Substitutions in a nanobody against the toxin RelE

The starting design was a 125-residue nanobody that sat against a largely helical face of the addiction module toxin RelE, from unclassified Acidobacteriota. Every structure and outcome here was computed, and no binding was measured.

The target sequence, possibly one domain of the protein: MTYNVIVRPEAEREIQEAFDWYEEQSEGLGLDFLRAADACLSVVQRNPSAFQSVHKQVRRALLRRFPYMLFYLVKEDTIIVLACFHVKRSPADWQRRV

The starting nanobody: QVQLVESGGGVVQPGRSLRLSCAASGSMFVILEMGWYRQAPGKQRELVASIRYANGNTNYADSVKGRFTISRDNSKNTMYLQMNSLKPEDTAVYYCYALVPPLGNLGGGGEYEYWGQGTQVTVSS

This is the structural model for those sequences.
């Protein structure tokens, strides 16, 4: 029951950008952000349906400590990460990726 | 797992230019730093240039300052080394490297450092 994780290019860039921003604010903070995002993905891998569906089949998972959300789909044995958004960012920006 | 693919090496005359490329690929990963080392026959491997991804800070060996420029293309996880005014003493195998957090889903897995196979640069007088 272990799901593969695939991160779409748009989500990769958002995660890298968030890492870079936090690391620029304080050395080590970017790594803390990544650990939080990575831990969130591990929770999703263990129970992909644990988080609320928010648009069609897309689900949203909040990070601990950081005001960011991961948006993902589940297809067969794969979790597809569509976006990594700050909580204030408009949902419309990722809805076009579905 | 992160893979680094180098290109752009070759044989050139003194005073000419080459551009090396290093493309990082694999599962999702975040890059902390990328750069280049070189090793000439009979010499120790030396840092040539590096770039930190978070702030864009660059570092260069004194022997290449003003002649070499490191840059990156974040959209493709590709790093470049523009080598101008090449000299015979620049002859070496050039290795790219990347530092990647050792995370399971968003990092390199278990390794912190990743290295390319090297590309030969020969400047013949």
């Amino acid at each position: 029951m272990t799901y593969n994780v695939i991160v779409r290019p748009e989500a990769e860039r958002e995660i890298q950008e968030a890492f870079d921003w936090y690391e620029e604010q304080s050395e080590g903070l970017g790594l803390d952000f990544l650990r939080a995002a990575d831990a969130c993905l591990s929770v999703v891998q263990r129970n992909p349906s644990a988080f609320q569906s928010v648009h069609k089949q897309v689900r949203r998972a909040l990070l601990r400590r950081f005001p960011y959300m991961l948006f993902y789909l589940v297809k067969e044995d794969t979790i597809i990460v569509l976006a990594c958004f700050h909580v204030k960012r408009s949902p419309a920006d990722w809805q076009r990726r579905v | 797992q992160v893979q680094l693919v180098e290109s752009g090496g070759g044989v050139v005359q003194p005073g000419r230019s080459l551009r090396l490329s290093c493309a990082a690929s694999g599962s999702m990963f975040v890059i902390l730093e990328m750069g280049w080392y070189r090793q000439a026959p009979g010499k120790q491997r030396e840092l040539v240039a590096s770039i930190r991804y978070a702030n864009g800070n660059t570092n260069y060996a004194d022997s290449v300052k003003g002649r070499f420029t490191i840059s990156r293309d974040n959209s493709k996880n590709t790093m470049y080394l523009q080598m101008n005014s090449l000299k015979p003493e620049d002859t070496a195998v050039y290795y790219c490297y990347a530092l990647v957090p050792p995370l399971g889903n968003l990092g390199g897995g278990g390794e912190y450092e990743y290295w390319g196979q090297g590309t030969q640069v020969t400047v013949s007088s």

Residues are numbered sequentially along each chain, without an antibody numbering scheme. In the nanobody's CDR1, M28 lay against target V7, E12 and I15, V30 met target F19 and L34, and L32 also touched F19. The backbone of I31 hydrogen-bonded to target Q16, while A54 in CDR2 rested on target E23. In CDR3, P101, L103 and L106 covered a stretch of the target including L31, L34, D38 and L41. N105 and L106 made backbone hydrogen bonds to target D38, and N105 also bonded to target S42 and Q45. Substitutions below are always in the nanobody.

The first design carried G104D, at a CDR3 glycine that only grazed target D38. It was predicted to be neutral, and the starting design was retained. The aspartate put a negative charge near D38, which offered no attraction, although any repulsion was apparently tolerable.

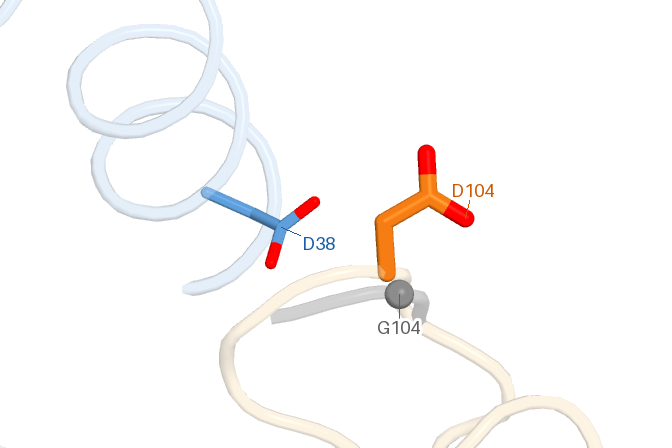
G104D beside target D38, with the old side chain in gray, the new one in orange and target residues in blue. Each close-up shows one of several predicted models, with close polar atoms joined by dashes; some don't hold up in repeat predictions, and the text doesn't count them.

P101L replaced a CDR3 proline that lay against target L31 and L34. Predicted affinity rose sharply, making this the best design so far. The leucine touched target F19 and L34, and the nanobody settled into a different position. M28 left target I15, reached V5 and exchanged its packing against E12 for a backbone hydrogen bond. V30 gained target Q16, while N105 lost its backbone bond to D38. Leucine reaches farther than proline and frees the backbone, so both better hydrophobic coverage and the reseating may have contributed.

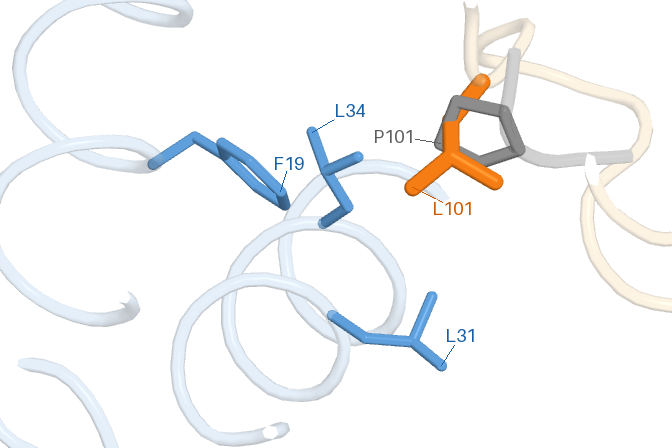
P101L with target F19, L31 and L34.

With L101 in place, Y53W enlarged a CDR2 tyrosine that was in marginal contact with target Q16 and D20. This design underperformed in silico and was set aside. Tryptophan touched those residues just as lightly, while M28 lost target V5 and the nanobody's framework residue K76 lost target Q16. The larger ring may have disturbed the fit without adding packing of its own.

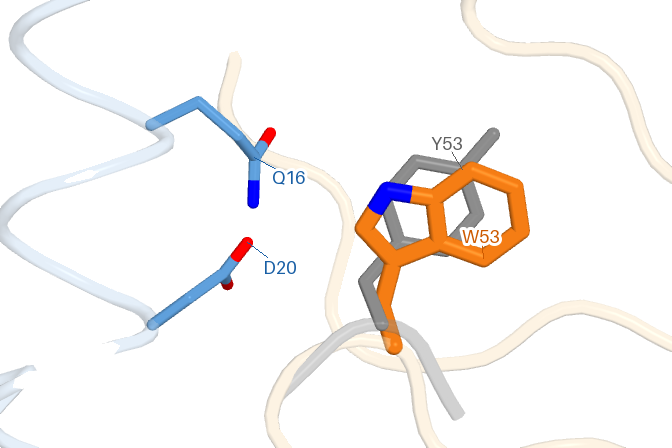
Y53W with target Q16 and D20.

The next design paired G104L with G108E in CDR3. By now the backbone of G104 hydrogen-bonded to target D38, whereas G108 had no consistent partner. Predicted affinity was essentially unchanged, and neither substitution was kept. L104 preserved the bond and reached target V5 and L41, while E108 found nothing lasting to touch. The contacts do not explain why the added packing brought no gain.

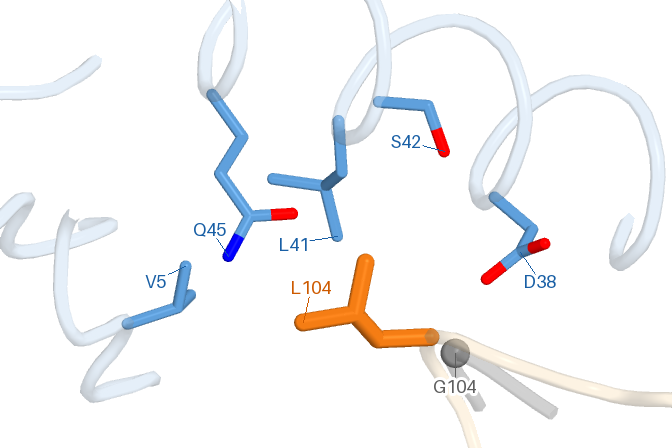
G104L with target V5, D38, L41, S42 and Q45.

M28I was then combined with G104D. The methionine lay against target V5 and V7 and had its backbone bond to E12, and the glycine had its bond to D38. The pair was predicted to be deleterious and was dropped. I28 kept only V7, D104 merely brushed D38, and V30 lost target Q16. Hydrogen bonds had thus disappeared in both loops, and either substitution could have been responsible. G104D had been neutral earlier, but that was before the nanobody reseated.

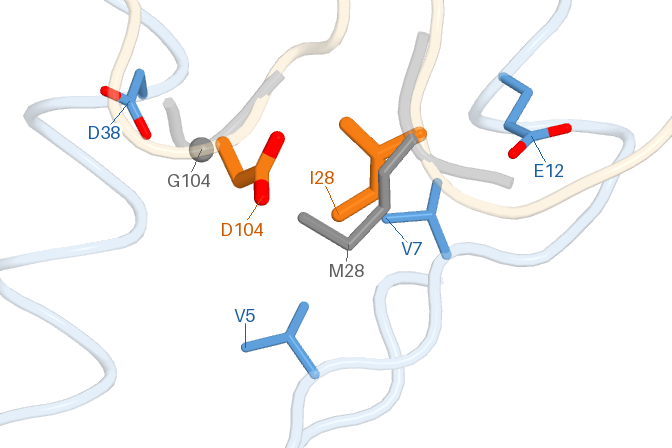
M28I and G104D with target V5, V7, E12 and D38.

V30H and N105K came together, changing a valine nestled against target Q16, F19 and L34 and an asparagine that now only skimmed D38. Predicted affinity fell steeply, and the design was discarded. No reliable bound arrangement emerged, so the new contacts could not be read. A larger, polar histidine could plausibly fit badly into the valine's mostly hydrophobic site, but the lysine's share of the effect is unknown.

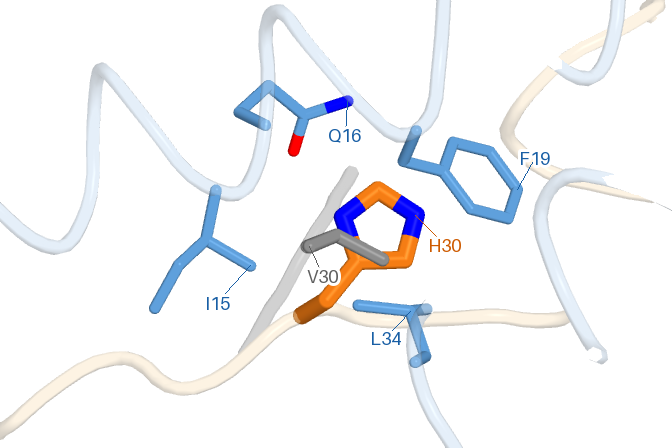
V30H with target I15, Q16, F19 and L34.

Y53R returned to the tyrosine at the fringe of target Q16 and D20. It was predicted to be strongly deleterious, leaving the P101L design in the lead. The complex could not be modelled with confidence, so contacts offer no explanation. Although arginine might seem a natural partner for the acidic D20, an aromatic ring here may matter more, perhaps by supporting the nanobody's own loops.

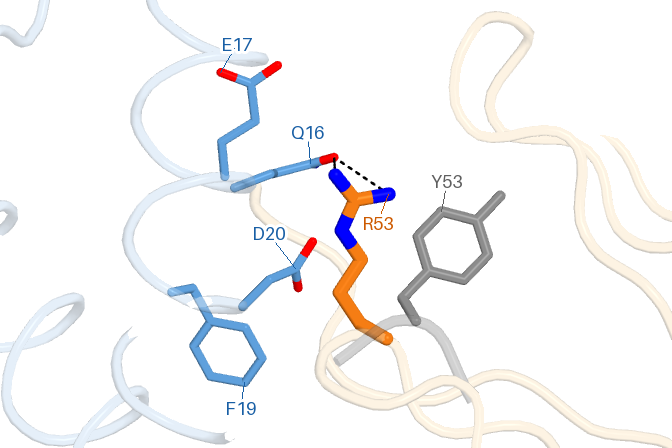
Y53R with target Q16, E17, F19 and D20.

Another design joined L32T to Y53W. The leucine rested on target F19, and the tyrosine lay loosely by Q16 and D20. Together they outperformed the best design so far in silico, and both were carried forward. T32 still touched F19, W53 remained peripheral, and K76 again lost target Q16. Because Y53W alone had been unfavorable on the same background, the gain appears to have depended on L32T, by itself or in cooperation with the tryptophan. The smaller threonine may have eased crowding, though the contacts do not show this.

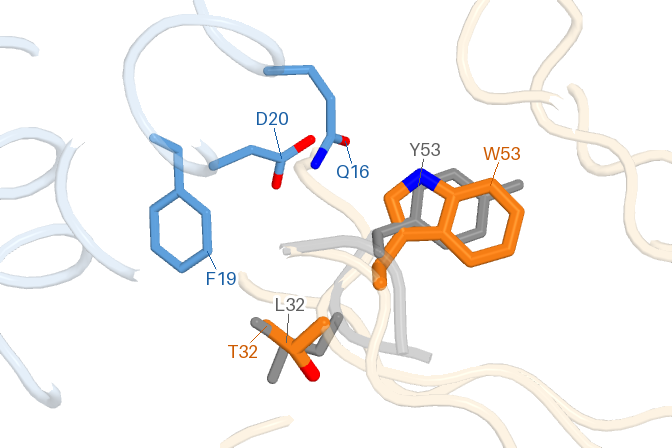
L32T and Y53W with target Q16, F19 and D20.

On that new background, M28L replaced the methionine that spanned target V5 and V7 and bonded through its backbone to E12. Predicted affinity fell, so methionine stayed. Leucine kept V7 and the hydrogen bond but missed V5, as isoleucine had. Methionine's longer, unbranched chain probably reached along this strand better than either branched residue.

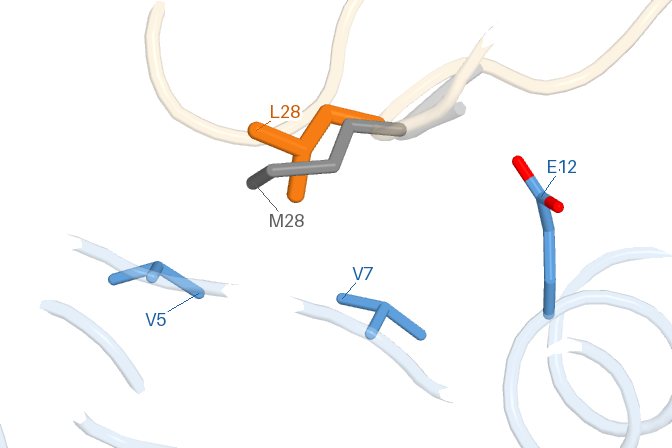
M28L with target V5, V7 and E12.

G104L was next paired with G108N, again replacing the glycine bonded to target D38 and the glycine with no regular partner. The combination was predicted to be beneficial and became the best design so far. L104 lay against target V5 and L41, without the bond to D38, and N108 made a backbone hydrogen bond to target R35. The nanobody's L103 moved from target D38 and L41 to I15. Broader hydrophobic coverage and the new bond may both have helped. The earlier, neutral G104L design differed at positions 32 and 53 as well as 108, so neither substitution can take the credit alone.

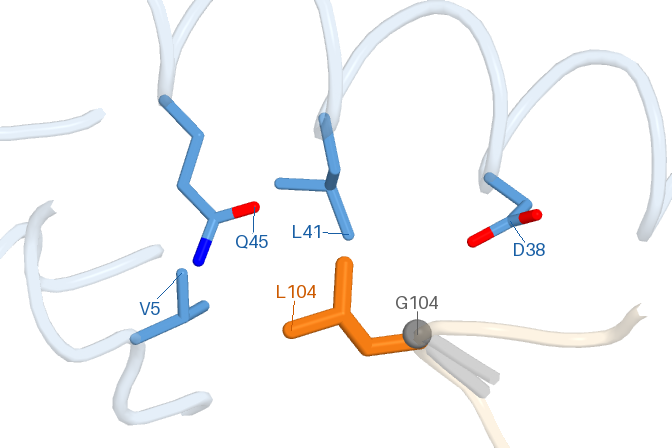
G104L with target V5, D38, L41 and Q45.

F29Y added a hydroxyl to a CDR1 phenylalanine that scarcely reached target Q16. The prediction was neutral, and phenylalanine was retained. Tyrosine had no persistent contact with the target, consistent with a position that contributed little directly to the interface.

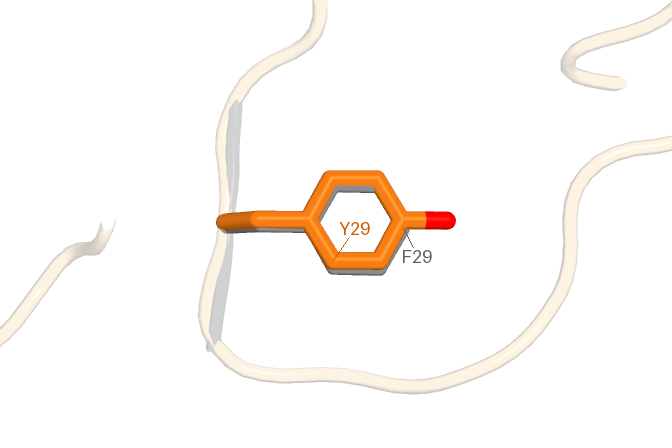
F29Y, with no target residue near enough to be drawn.

L106A shortened a CDR3 leucine that lay across target L31, L34, R35 and D38, with a backbone hydrogen bond to D38. The design underperformed in silico and was not kept. Alanine preserved the bond but lost all of the packing, suggesting that the side chain contributed something the backbone could not supply.

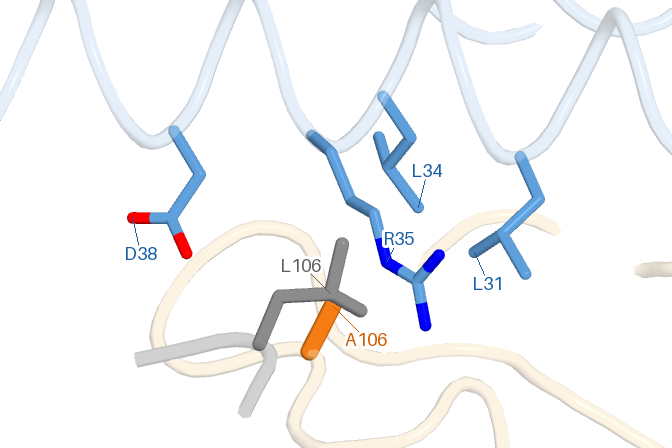
L106A with target L31, L34, R35 and D38.

L106V changed the same leucine, alongside P102S at a proline that lightly touched target L34. Predicted affinity dropped, and both were left behind. V106 held L34, R35 and the packing and bond at D38, but fell short of L31, while S102 only grazed D38. Elsewhere, L103 gained target L34 and L104 regained a backbone bond to D38. These additions apparently did not offset the shorter side chain, the loss of proline's rigidity, or both.

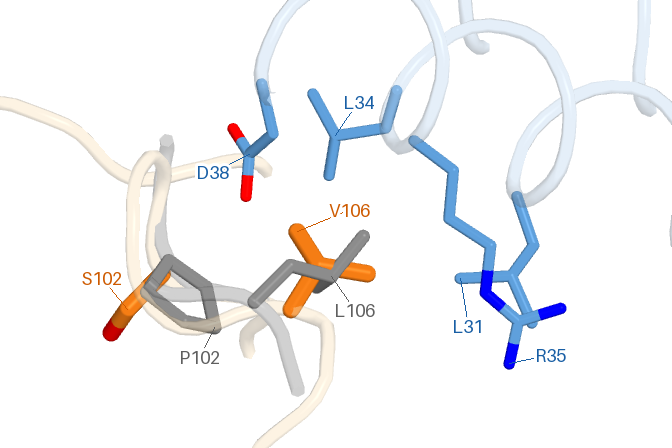
L106V and P102S with target L31, L34, R35 and D38.

L106I put an isomer in place of the leucine spanning target L31 to D38. It performed about equally in silico, so leucine remained. Isoleucine reproduced all the packing and the backbone bond. Taken with alanine and valine, this suggests that hydrophobic size mattered more here than the position of the branch.

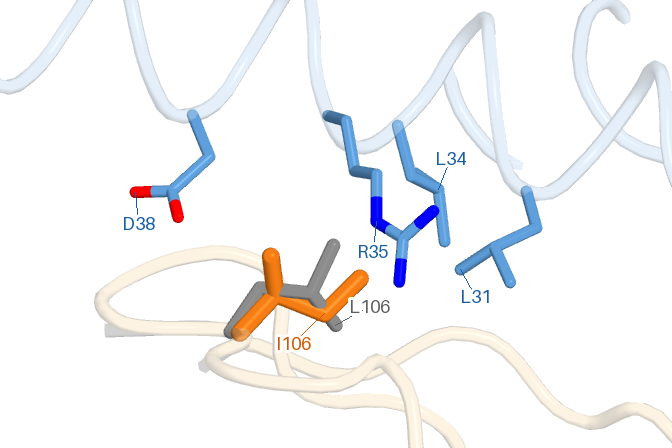
L106I with target L31, L34, R35 and D38.

T32W and L101F introduced aromatic rings at the threonine touching target F19 and the leucine touching F19 and L34. They were predicted to be deleterious together and were not adopted. Both kept the old contacts, with W32 adding target E23 and F101 adding L31, but A54 lost its hold on E23. Two bulky rings may have crowded the space around F19, although their effects were not separated. Touching more of the target did not ensure a better prediction.

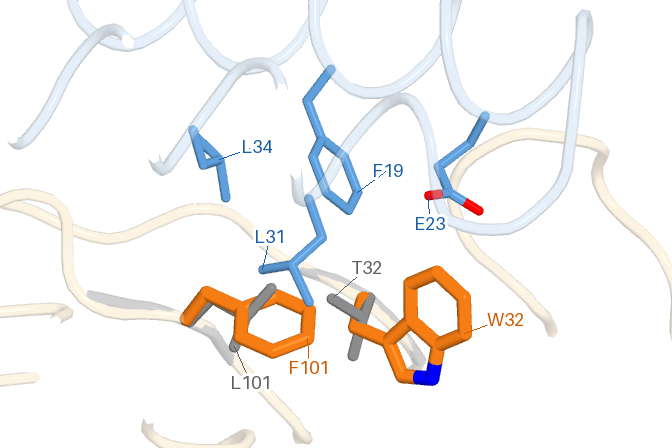
L101F and T32W with target F19, E23, L31 and L34.

T32K placed a lysine where threonine met target F19. Predicted affinity declined, and threonine stayed. Lysine formed no stable contact with the target, despite the acidic residues on that helix. A long, charged side chain was probably ill suited to a spot where compact threonine sat against an aromatic ring.

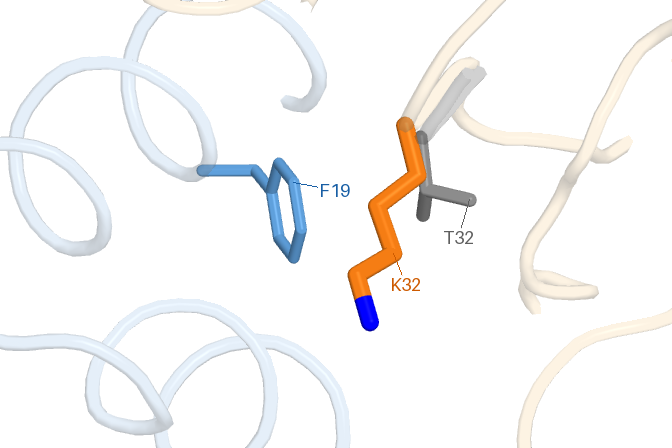
T32K with target F19.

The best design overall carried L32T, Y53W, P101L, G104L and G108N. It far outperformed the starting design in silico, and its interface was predicted with confidence.

Its sequence: QVQLVESGGGVVQPGRSLRLSCAASGSMFVITEMGWYRQAPGKQRELVASIRWANGNTNYADSVKGRFTISRDNSKNTMYLQMNSLKPEDTAVYYCYALVLPLLNLGNGGEYEYWGQGTQVTVSS

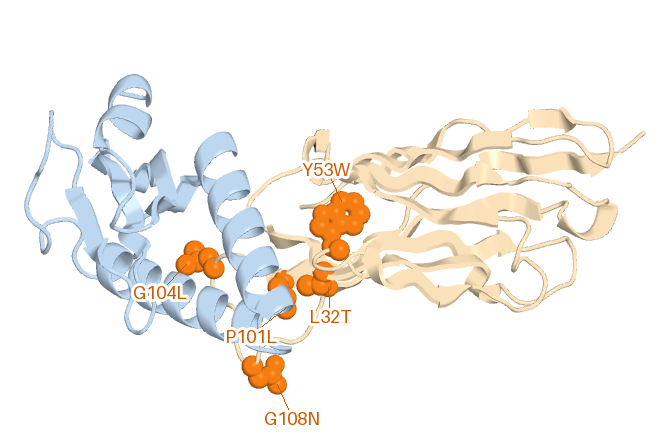
The final complex, with the target in pale blue, the nanobody in pale orange and the side chains that differ from the start as orange spheres.

For this target, the predictions favor aliphatic side chains over the hydrophobic surface around F19 and L34, with backbone hydrogen bonds to the polar residues at its edges. On the nanobody, that means leucine at 101 against F19 and L34, valine at 30 beside it, and compact threonine at 32 on F19, paired with tryptophan at 53. Position 106 favors leucine or isoleucine, large enough to span target L31 to D38. Methionine is preferred at 28, against target V7. Leucine at 104 covers target V5 and L41, with a predicted benefit seen only alongside N108, while L103 meets target I15 and A54 rests on D20 and E23. Backbone bonds run from nanobody residues 28 to E12, 31 to Q16, 105 and 106 to D38, and 108 to R35.

The predictions argue against shrinking residue 106, branching residue 28, placing large rings at both 32 and 101, or combining histidine at 30 with lysine at 105. They also disfavor lysine at 32 and arginine at 53. Although the site is rich in acidic residues, no design that added a positive charge improved predicted affinity.